Target, a DUF4440 domain-containing protein from Actinomycetes: MTAREEVVRHHRVIERWLSGEPGQEFAEFERAHADAFTLTGPDGRTLEREQVMRQVRDLRGAAPGLRIEIRDVRVVAESGPLLVAAYQEWQEGGARRSTVVFRRAGEELRWLHLQETWLNPPA

Starting binder, a nanobody (VHH): EVQLVESGGGLVQPGGSLRLSCAASGFTFDNYIMAWFRQAPGKEREGVSGIISFFYITYYADSVKGRFTISSDNAKNTVYLQMNSLRPEDTAVYYCARVPGSLKDYEKPSEVDYWGKGTLVTVSS

A model of the two together, with the target as the first chain:
């Protein structure tokens, strides 16, 4: 599994969950994240894994018609079990630039930390 | 107690700009769709824009796309509506609204569980 493949795969899971697509399981989203996962959003708040899981679970179907485009996935560094990648997430109304720290788990990449900033900050 | 307090309405000339704010209290809106609705005199209340704050996902009515921008400051529990290139047909009372995140028809007024009191926007020469 390359970083590009995992970033794209994960955002397709998010897209399907938020659009309410039948058959998309929450467990597929949840198991992508390492136990110590943290998310720092563009507002500077950091959320723990449990907070993220609870909030995402509660938002099934909240964004009908959602389309997410991933651009410019780049591996920044690899060292032992860690892989750091950068990418852009584009959707109607905005875009974010993200840095992710992955932890390798066999052939899979687990999301360990995600840091986001705006490409185009809201006015 | 859930409260939504709008501010920033006023009188503006066509082509002008206004920024509306909605300060929320009594809940954190990470799990909700926060939305702006408007009601012009003699018309039904209509959806203008909405945001899923946790994912920063936004939507807009066709009539305002490219002119209005919704945003949130989740740390302040506040939603904004930046209105640019205002037209006389944008004249309305603008309402902040909370929509439960599990509902699929979040543009309908009947899906709103809490309304603000509204702020008047008048676009006139």
């Amino acid at each position: 599994m390359t970083a590009r493949e995992e970033v794209v795969r994960h955002h397709r899971v998010i897209e399907r969950w938020l659009s309410g697509e039948p058959g998309q399981e929450f467990a597929e989203f949840e198991r992508a994240h390492a136990d110590a996962f943290t998310l720092t959003g563009p507002d500077g708040r950091t959320l723990e894994r449990e907070q993220v899981m609870r909030q995402v679970r509660d938002l099934r179907g909240a964004a009908p018609g959602l389309r997410i485009e991933i651009r410019d996935v780049r591996v920044v560094a690899e060292s032992g079990p860690l892989l750091v990648a950068a990418y852009q997430e584009w959707q109607e109304g905005g875009a974010r630039r993200s840095t992710v720290v992955f932890r390798r788990a066999g052939e899979e990449l687990r999301w360990l930390h995600l840091q986001e900033t705006w490409l185009n900050p809201p006015a | 107690e859930v409260q939504l307090v709008e501010s920033g309405g006023g009188l503006v000339q066509p082509g002008g700009s206004l920024r509306l704010s909605c300060a929320a209290s009594g809940f954190t809106f990470d799990n909700y769709i926060m939305a702006w609705f408007r009601q012009a005199p003699g018309k039904e209340r209509e959806g203008v824009s909405g945001i899923i704050s946790f994912f920063y996902i936004t939507y807009y009515a066709d009539s305002v796309k490219g002119r209005f921008t919704i945003s949130s400051d989740n740390a302040k529990n506040t939603v904004y509506l930046q209105m640019n290139s205002l037209r006389p047909e944008d004249t309305a009372v603008y309402y902040c609204a909370r929509v439960p995140g599990s509902l699929k028809d979040y543009e309908k007024p009947s899906e709103v569980d809490y309304w603000g009191k509204g702020t008047l926007v008048t676009v006139s020469s």

The site centered on a greasy patch formed by the target's Leu18, Leu47, Val52, Val56 and Leu59, bordered by Arg45, Gln55, Gln91, Arg96 and a loop from Gly61 to Leu66. The nanobody met it mainly through CDR2. Numbering is sequential along each chain, not by an antibody scheme. All structures and effects were computed, with predicted complexes judged at their interface, and nothing was measured. Each variant was made from, and compared with, the best design so far, called the template.

The first variant had serine in place of Asn31 (CDR1) and lysine in place of Gly101 (CDR3). Asn31 had rested against the target's Gln55, while Gly101 grazed its Asp58, Leu59 and Ala62. Predicted affinity increased, and both swaps entered the template. Neither new residue made more than glancing contact, but the binder's Leu103 gained a backbone hydrogen bond to the target's Ala62, so the pair may have helped CDR3 settle.

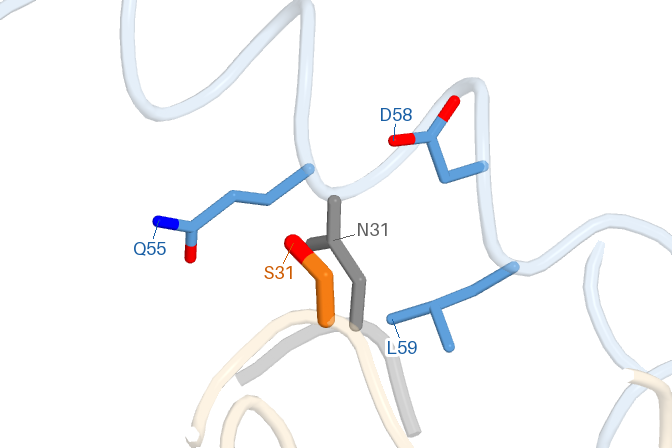
Serine in place of Asn31, with the old side chain gray, the new one orange, and the target's Gln55, Asp58 and Leu59 blue. Only one of the repeated predictions is pictured each time, with dashes for its possible hydrogen bonds; the text goes by what most predictions agree on, which may be fewer bonds.

Next came leucine in place of Phe54 and tyrosine in place of Phe55, both in CDR2. Phe54 had covered the target's Leu39, Leu47, Val52, Gln55 and Val56, and Phe55 its Ile14, Leu18, Val56 and Leu59. Computed binding went down. Tyr55 kept most of those neighbors, but Leu54 reached only Gln55 and Leu59, probably leaving greasy surface uncovered.

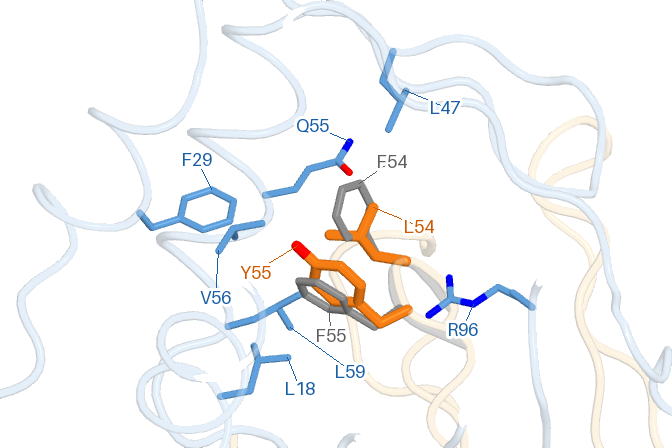
Leucine and tyrosine in place of Phe54 and Phe55, near the target's Leu18, Leu47, Val56 and Leu59.

The same two rings on the greasy patch were swapped again, with glutamine in place of Phe54 and aspartate in place of Phe55. This was predicted to be very harmful. No reliable binding position emerged, plausibly because polar and charged groups are costly to bury against leucine and valine.

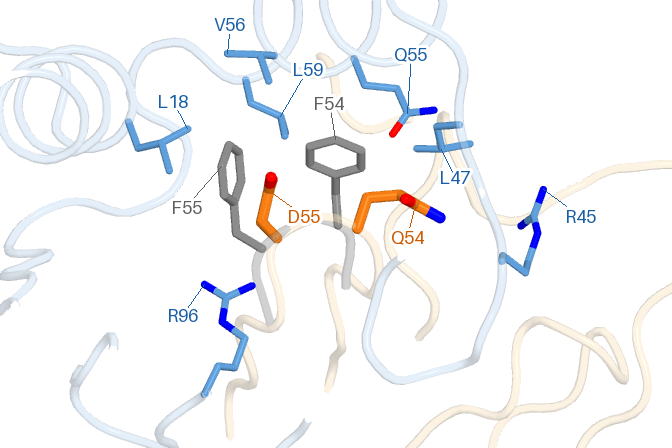
Glutamine and aspartate in place of Phe54 and Phe55, near the target's Leu18, Leu47, Val56 and Leu59.

Another variant carried leucine in place of both Ile52 (CDR2) and Lys104 (CDR3). Ile52 had touched the target's Leu59, Ala62 and Ala63, and Lys104 its Pro64. The pair was predicted to improve binding and was carried forward. Leu52 kept Leu59 and Ala62, Leu104 stayed on Pro64, and the binder's Tyr59 gained a hydrogen bond to that proline's backbone. Both leucines may have fitted this nonpolar stretch more comfortably.

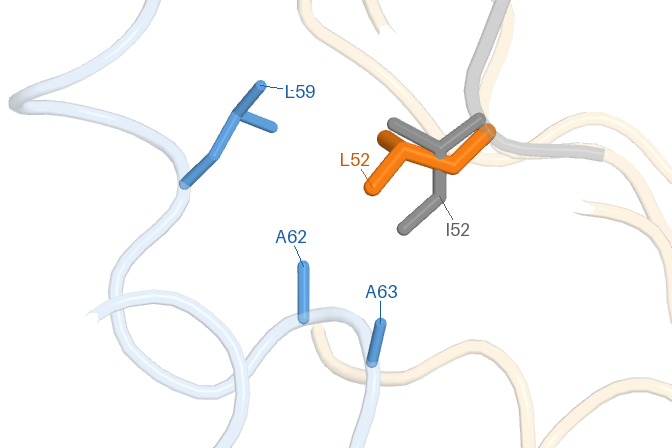
Leucine in place of Ile52, beside the target's Leu59, Ala62 and Ala63.

In CDR3, asparagine went in place of Ser102 and isoleucine in place of Leu103. Ser102 had skimmed the target's loop, while Leu103 touched its Ala63 and bonded to Ala62 through the backbone. Predicted affinity decreased. Asn102 only brushed the target and Ile103 lost steady contact, perhaps because branching close to the backbone disturbed the pairing with Ala62.

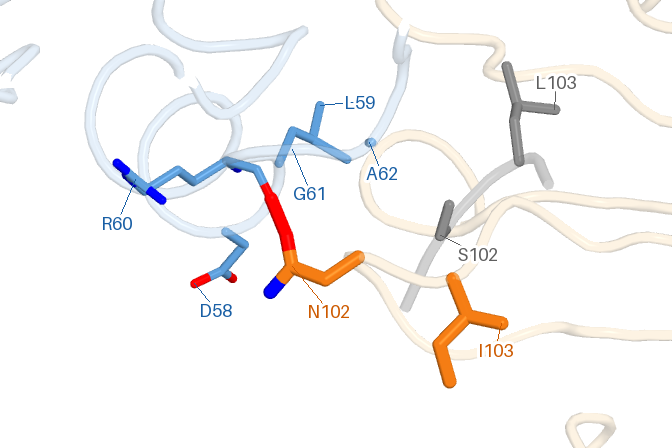
Asparagine and isoleucine in place of Ser102 and Leu103, with the old binder laid onto the new pose, near target residues Asp58 to Ala62.

Glutamate was then tried alone in place of Asp30, the CDR1 residue that formed a salt bridge with the target's Arg45. The swap was predicted to be harmless but no improvement, so the template kept aspartate. Glu30 made the same bridge, suggesting that either length of acid could reach.

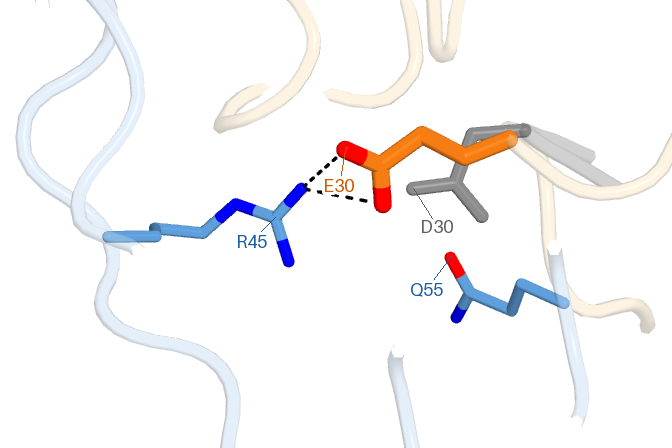
Glutamate in place of Asp30, with the target's Arg45 and Gln55.

Back in CDR2, a variant had phenylalanine in place of Leu52 and histidine in place of Phe54. Leu52 had lain on the target's Leu59 and Ala62, and Phe54 across the greasy patch. Computed binding went down sharply, and the complex could not be modelled with confidence. Extra bulk at 52, a more polar ring at 54, or both could have been responsible.

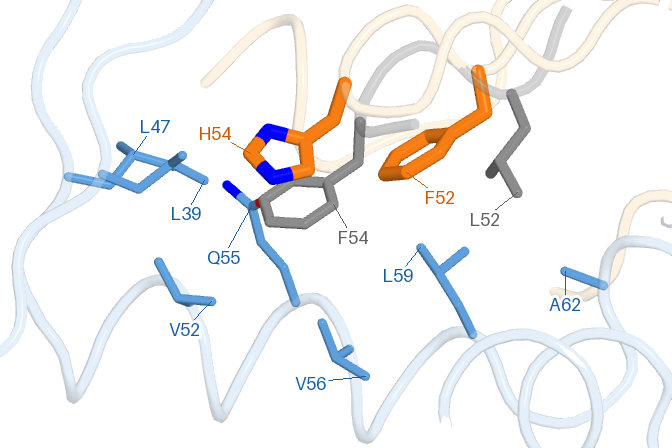
Phenylalanine and histidine in place of Leu52 and Phe54, near the target's Leu47, Val56, Leu59 and Ala62.

Valine in place of Ile33 trimmed a CDR1 side chain that only grazed the target's Ala62. It was predicted to impair binding. Val33 grazed the same residue, so the contacts did not explain the loss.

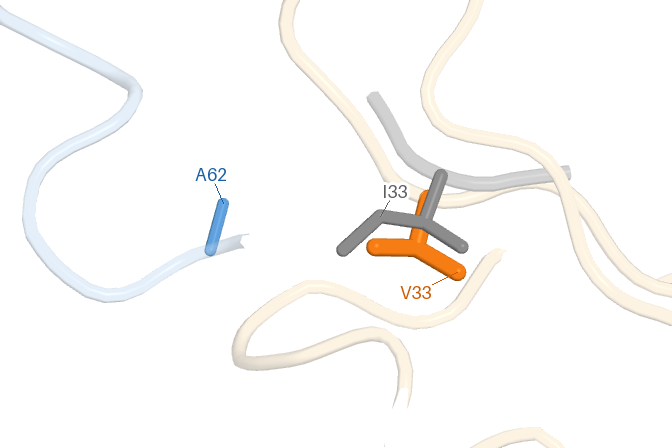
Valine in place of Ile33, near the target's Ala62.

The following variant combined isoleucine in place of Ser31 with phenylalanine in place of Leu52. Ser31 had lightly touched the target's Gln55 and Leu59, and Leu52 sat on its Leu59 and Ala62. Predicted affinity decreased steeply, leaving no trustworthy pose. This second loss with Phe52 hinted at crowding, though that swap was never tested alone.

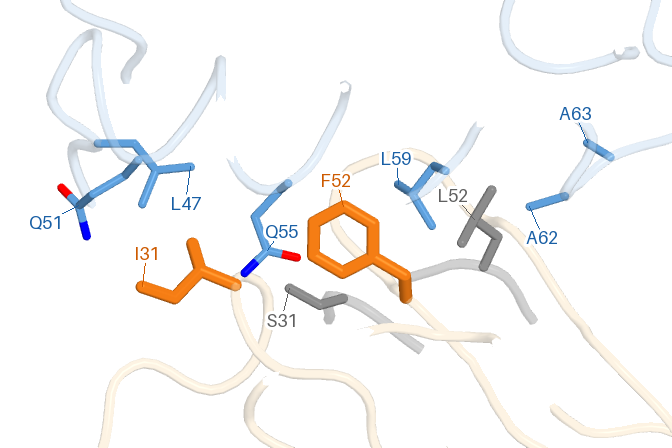
Isoleucine and phenylalanine in place of Ser31 and Leu52, near the target's Gln55, Leu59 and Ala62.

Leucine was also put in place of both Phe55 and Ile57 in CDR2. Phe55 had filled the space by the target's Ile14, Leu18, Val56 and Leu59, and Ile57 had met its Ala63 and Leu66. The pair was predicted to be strongly harmful. Leu55 lost Ile14, Val56 and a backbone hydrogen bond to Gln91, while Leu57 traded Ala63 for Gln91. Leucine probably filled the ring's space poorly, although either swap could have contributed.

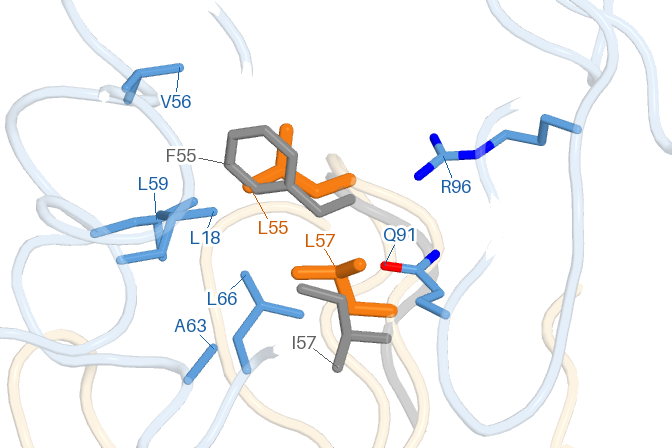
Leucines in place of Phe55 and Ile57, near the target's Leu18, Val56, Leu66 and Gln91.

Then came glycine in place of Ser31, which skimmed the target's Gln55 and Leu59, and tyrosine in place of Leu52, which lay against its Leu59 and Ala62. Computed binding went far down. Gly31 had no steady contact, and although Tyr52 hydrogen-bonded to Gln55, the nanobody shifted, pulling its Phe54 off the target's Gln55, Val56 and Leu59. Again, a ring at 52 seemed too large.

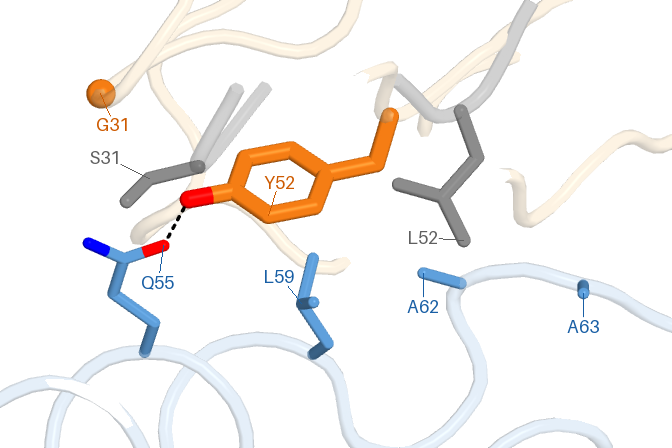
Glycine and tyrosine in place of Ser31 and Leu52, near the target's Gln55, Leu59 and Ala62.

Two earlier swaps were combined: glutamate in place of Asp30, the partner of the target's Arg45, and valine in place of Ile33, at the edge of its Ala62. Together they were predicted to impair binding. Both contacts survived, though Glu30 came near the target's like-charged Asp43. Given the single swaps, valine was the likelier cause.

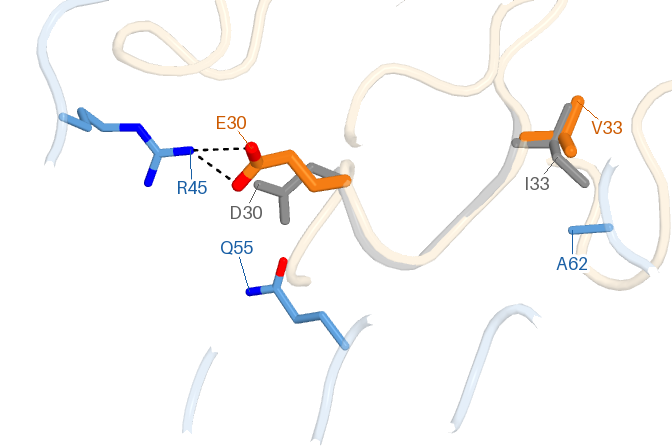
Glutamate and valine in place of Asp30 and Ile33, with the target's Arg45, Gln55 and Ala62.

Threonine was tried in place of Ile57, which had touched the target's Ala63 and Leu66. This was predicted to be helpful, and it joined the template. Thr57 kept Leu66 and added a hydrogen bond to the target's Gln91. Its methyl and hydroxyl apparently suited a spot with one greasy and one polar neighbor.

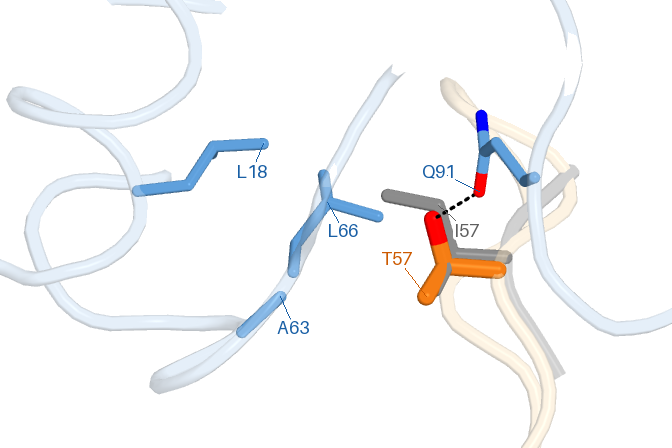
Threonine in place of Ile57, with the target's Ala63, Leu66 and Gln91.

Isoleucine in place of Leu52 restored the starting residue against the target's Leu59 and Ala62. Computed binding went down. Ile52 added contact with the target's Ala63, but the binder's Phe55 lost its backbone hydrogen bond to Gln91. Leucine's shape thus seemed to seat CDR2 better.

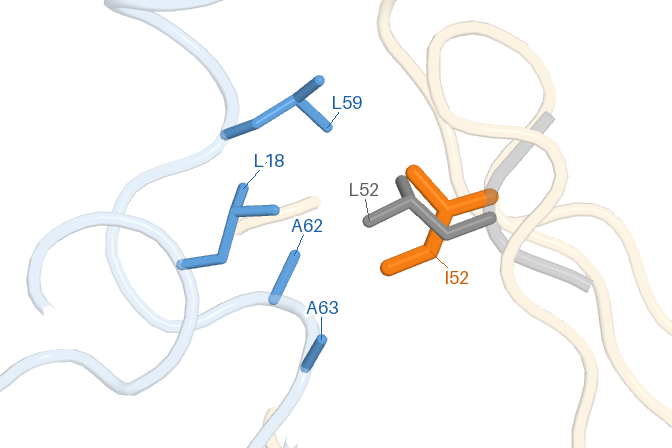
Isoleucine in place of Leu52, beside the target's Leu59, Ala62 and Ala63.

Glutamate in place of Asp30 was also paired with asparagine in place of Leu103. Asp30 had engaged the target's Arg45 and Gln55, and Leu103 the backbone of its Ala62. Predicted affinity decreased greatly. Glu30 kept the salt bridge but left Gln55, Asn103 bonded to the target's Gly61 instead of Ala62, and the binder's Tyr59 lost its bond to Pro64. Since glutamate alone had been neutral in an earlier template, asparagine was the main suspect.

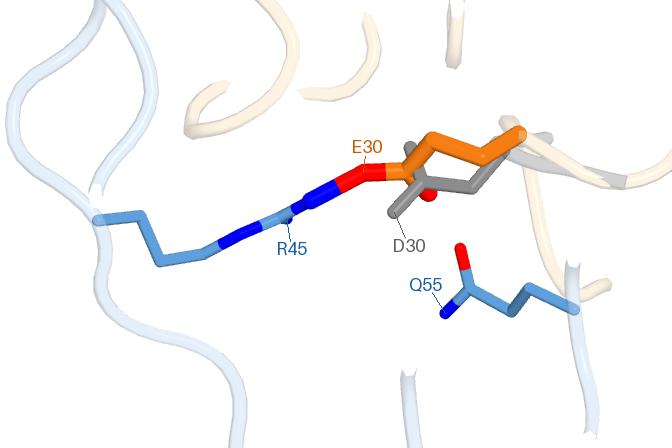
Glutamate in place of Asp30, near the target's Arg45 and Gln55.

The best design carried Ser31, Leu52, Thr57, Lys101 and Leu104. Its interface was modelled confidently, and its predicted binding was far better than at the start.

Final sequence: EVQLVESGGGLVQPGGSLRLSCAASGFTFDSYIMAWFRQAPGKEREGVSGILSFFYTTYYADSVKGRFTISSDNAKNTVYLQMNSLRPEDTAVYYCARVPKSLLDYEKPSEVDYWGKGTLVTVSS

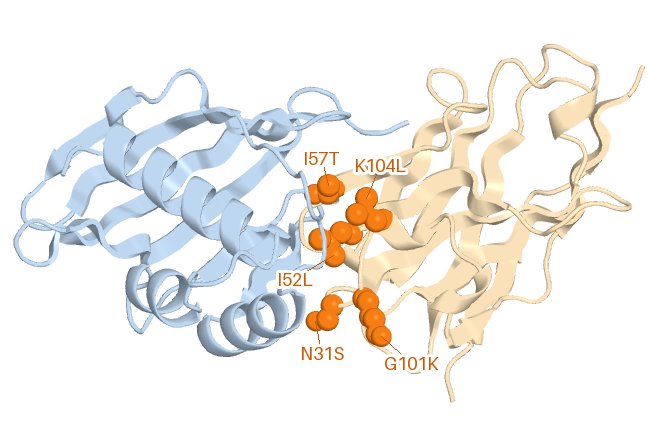
The whole final complex, with the target pale blue, the binder pale orange, and side chains that differ from the start as orange spheres.

Overall, the predictions favored a CDR2 with phenylalanines at 54 and 55 covering the target's greasy patch, leucine at 52 against its Leu59 and Ala62, and threonine at 57 between its Leu66 and Gln91. They also favored an acid at binder position 30 facing the target's Arg45, isoleucine over valine at 33, and Leu103 pairing with the backbone of the target's Ala62. The binder's Ser31, Lys101 and Leu104 were supported only as parts of paired swaps. The changes to avoid, though seen only in pairs, were rings at 52, smaller or more polar side chains at 54 and 55, and swaps at 103 that broke its backbone pairing with Ala62.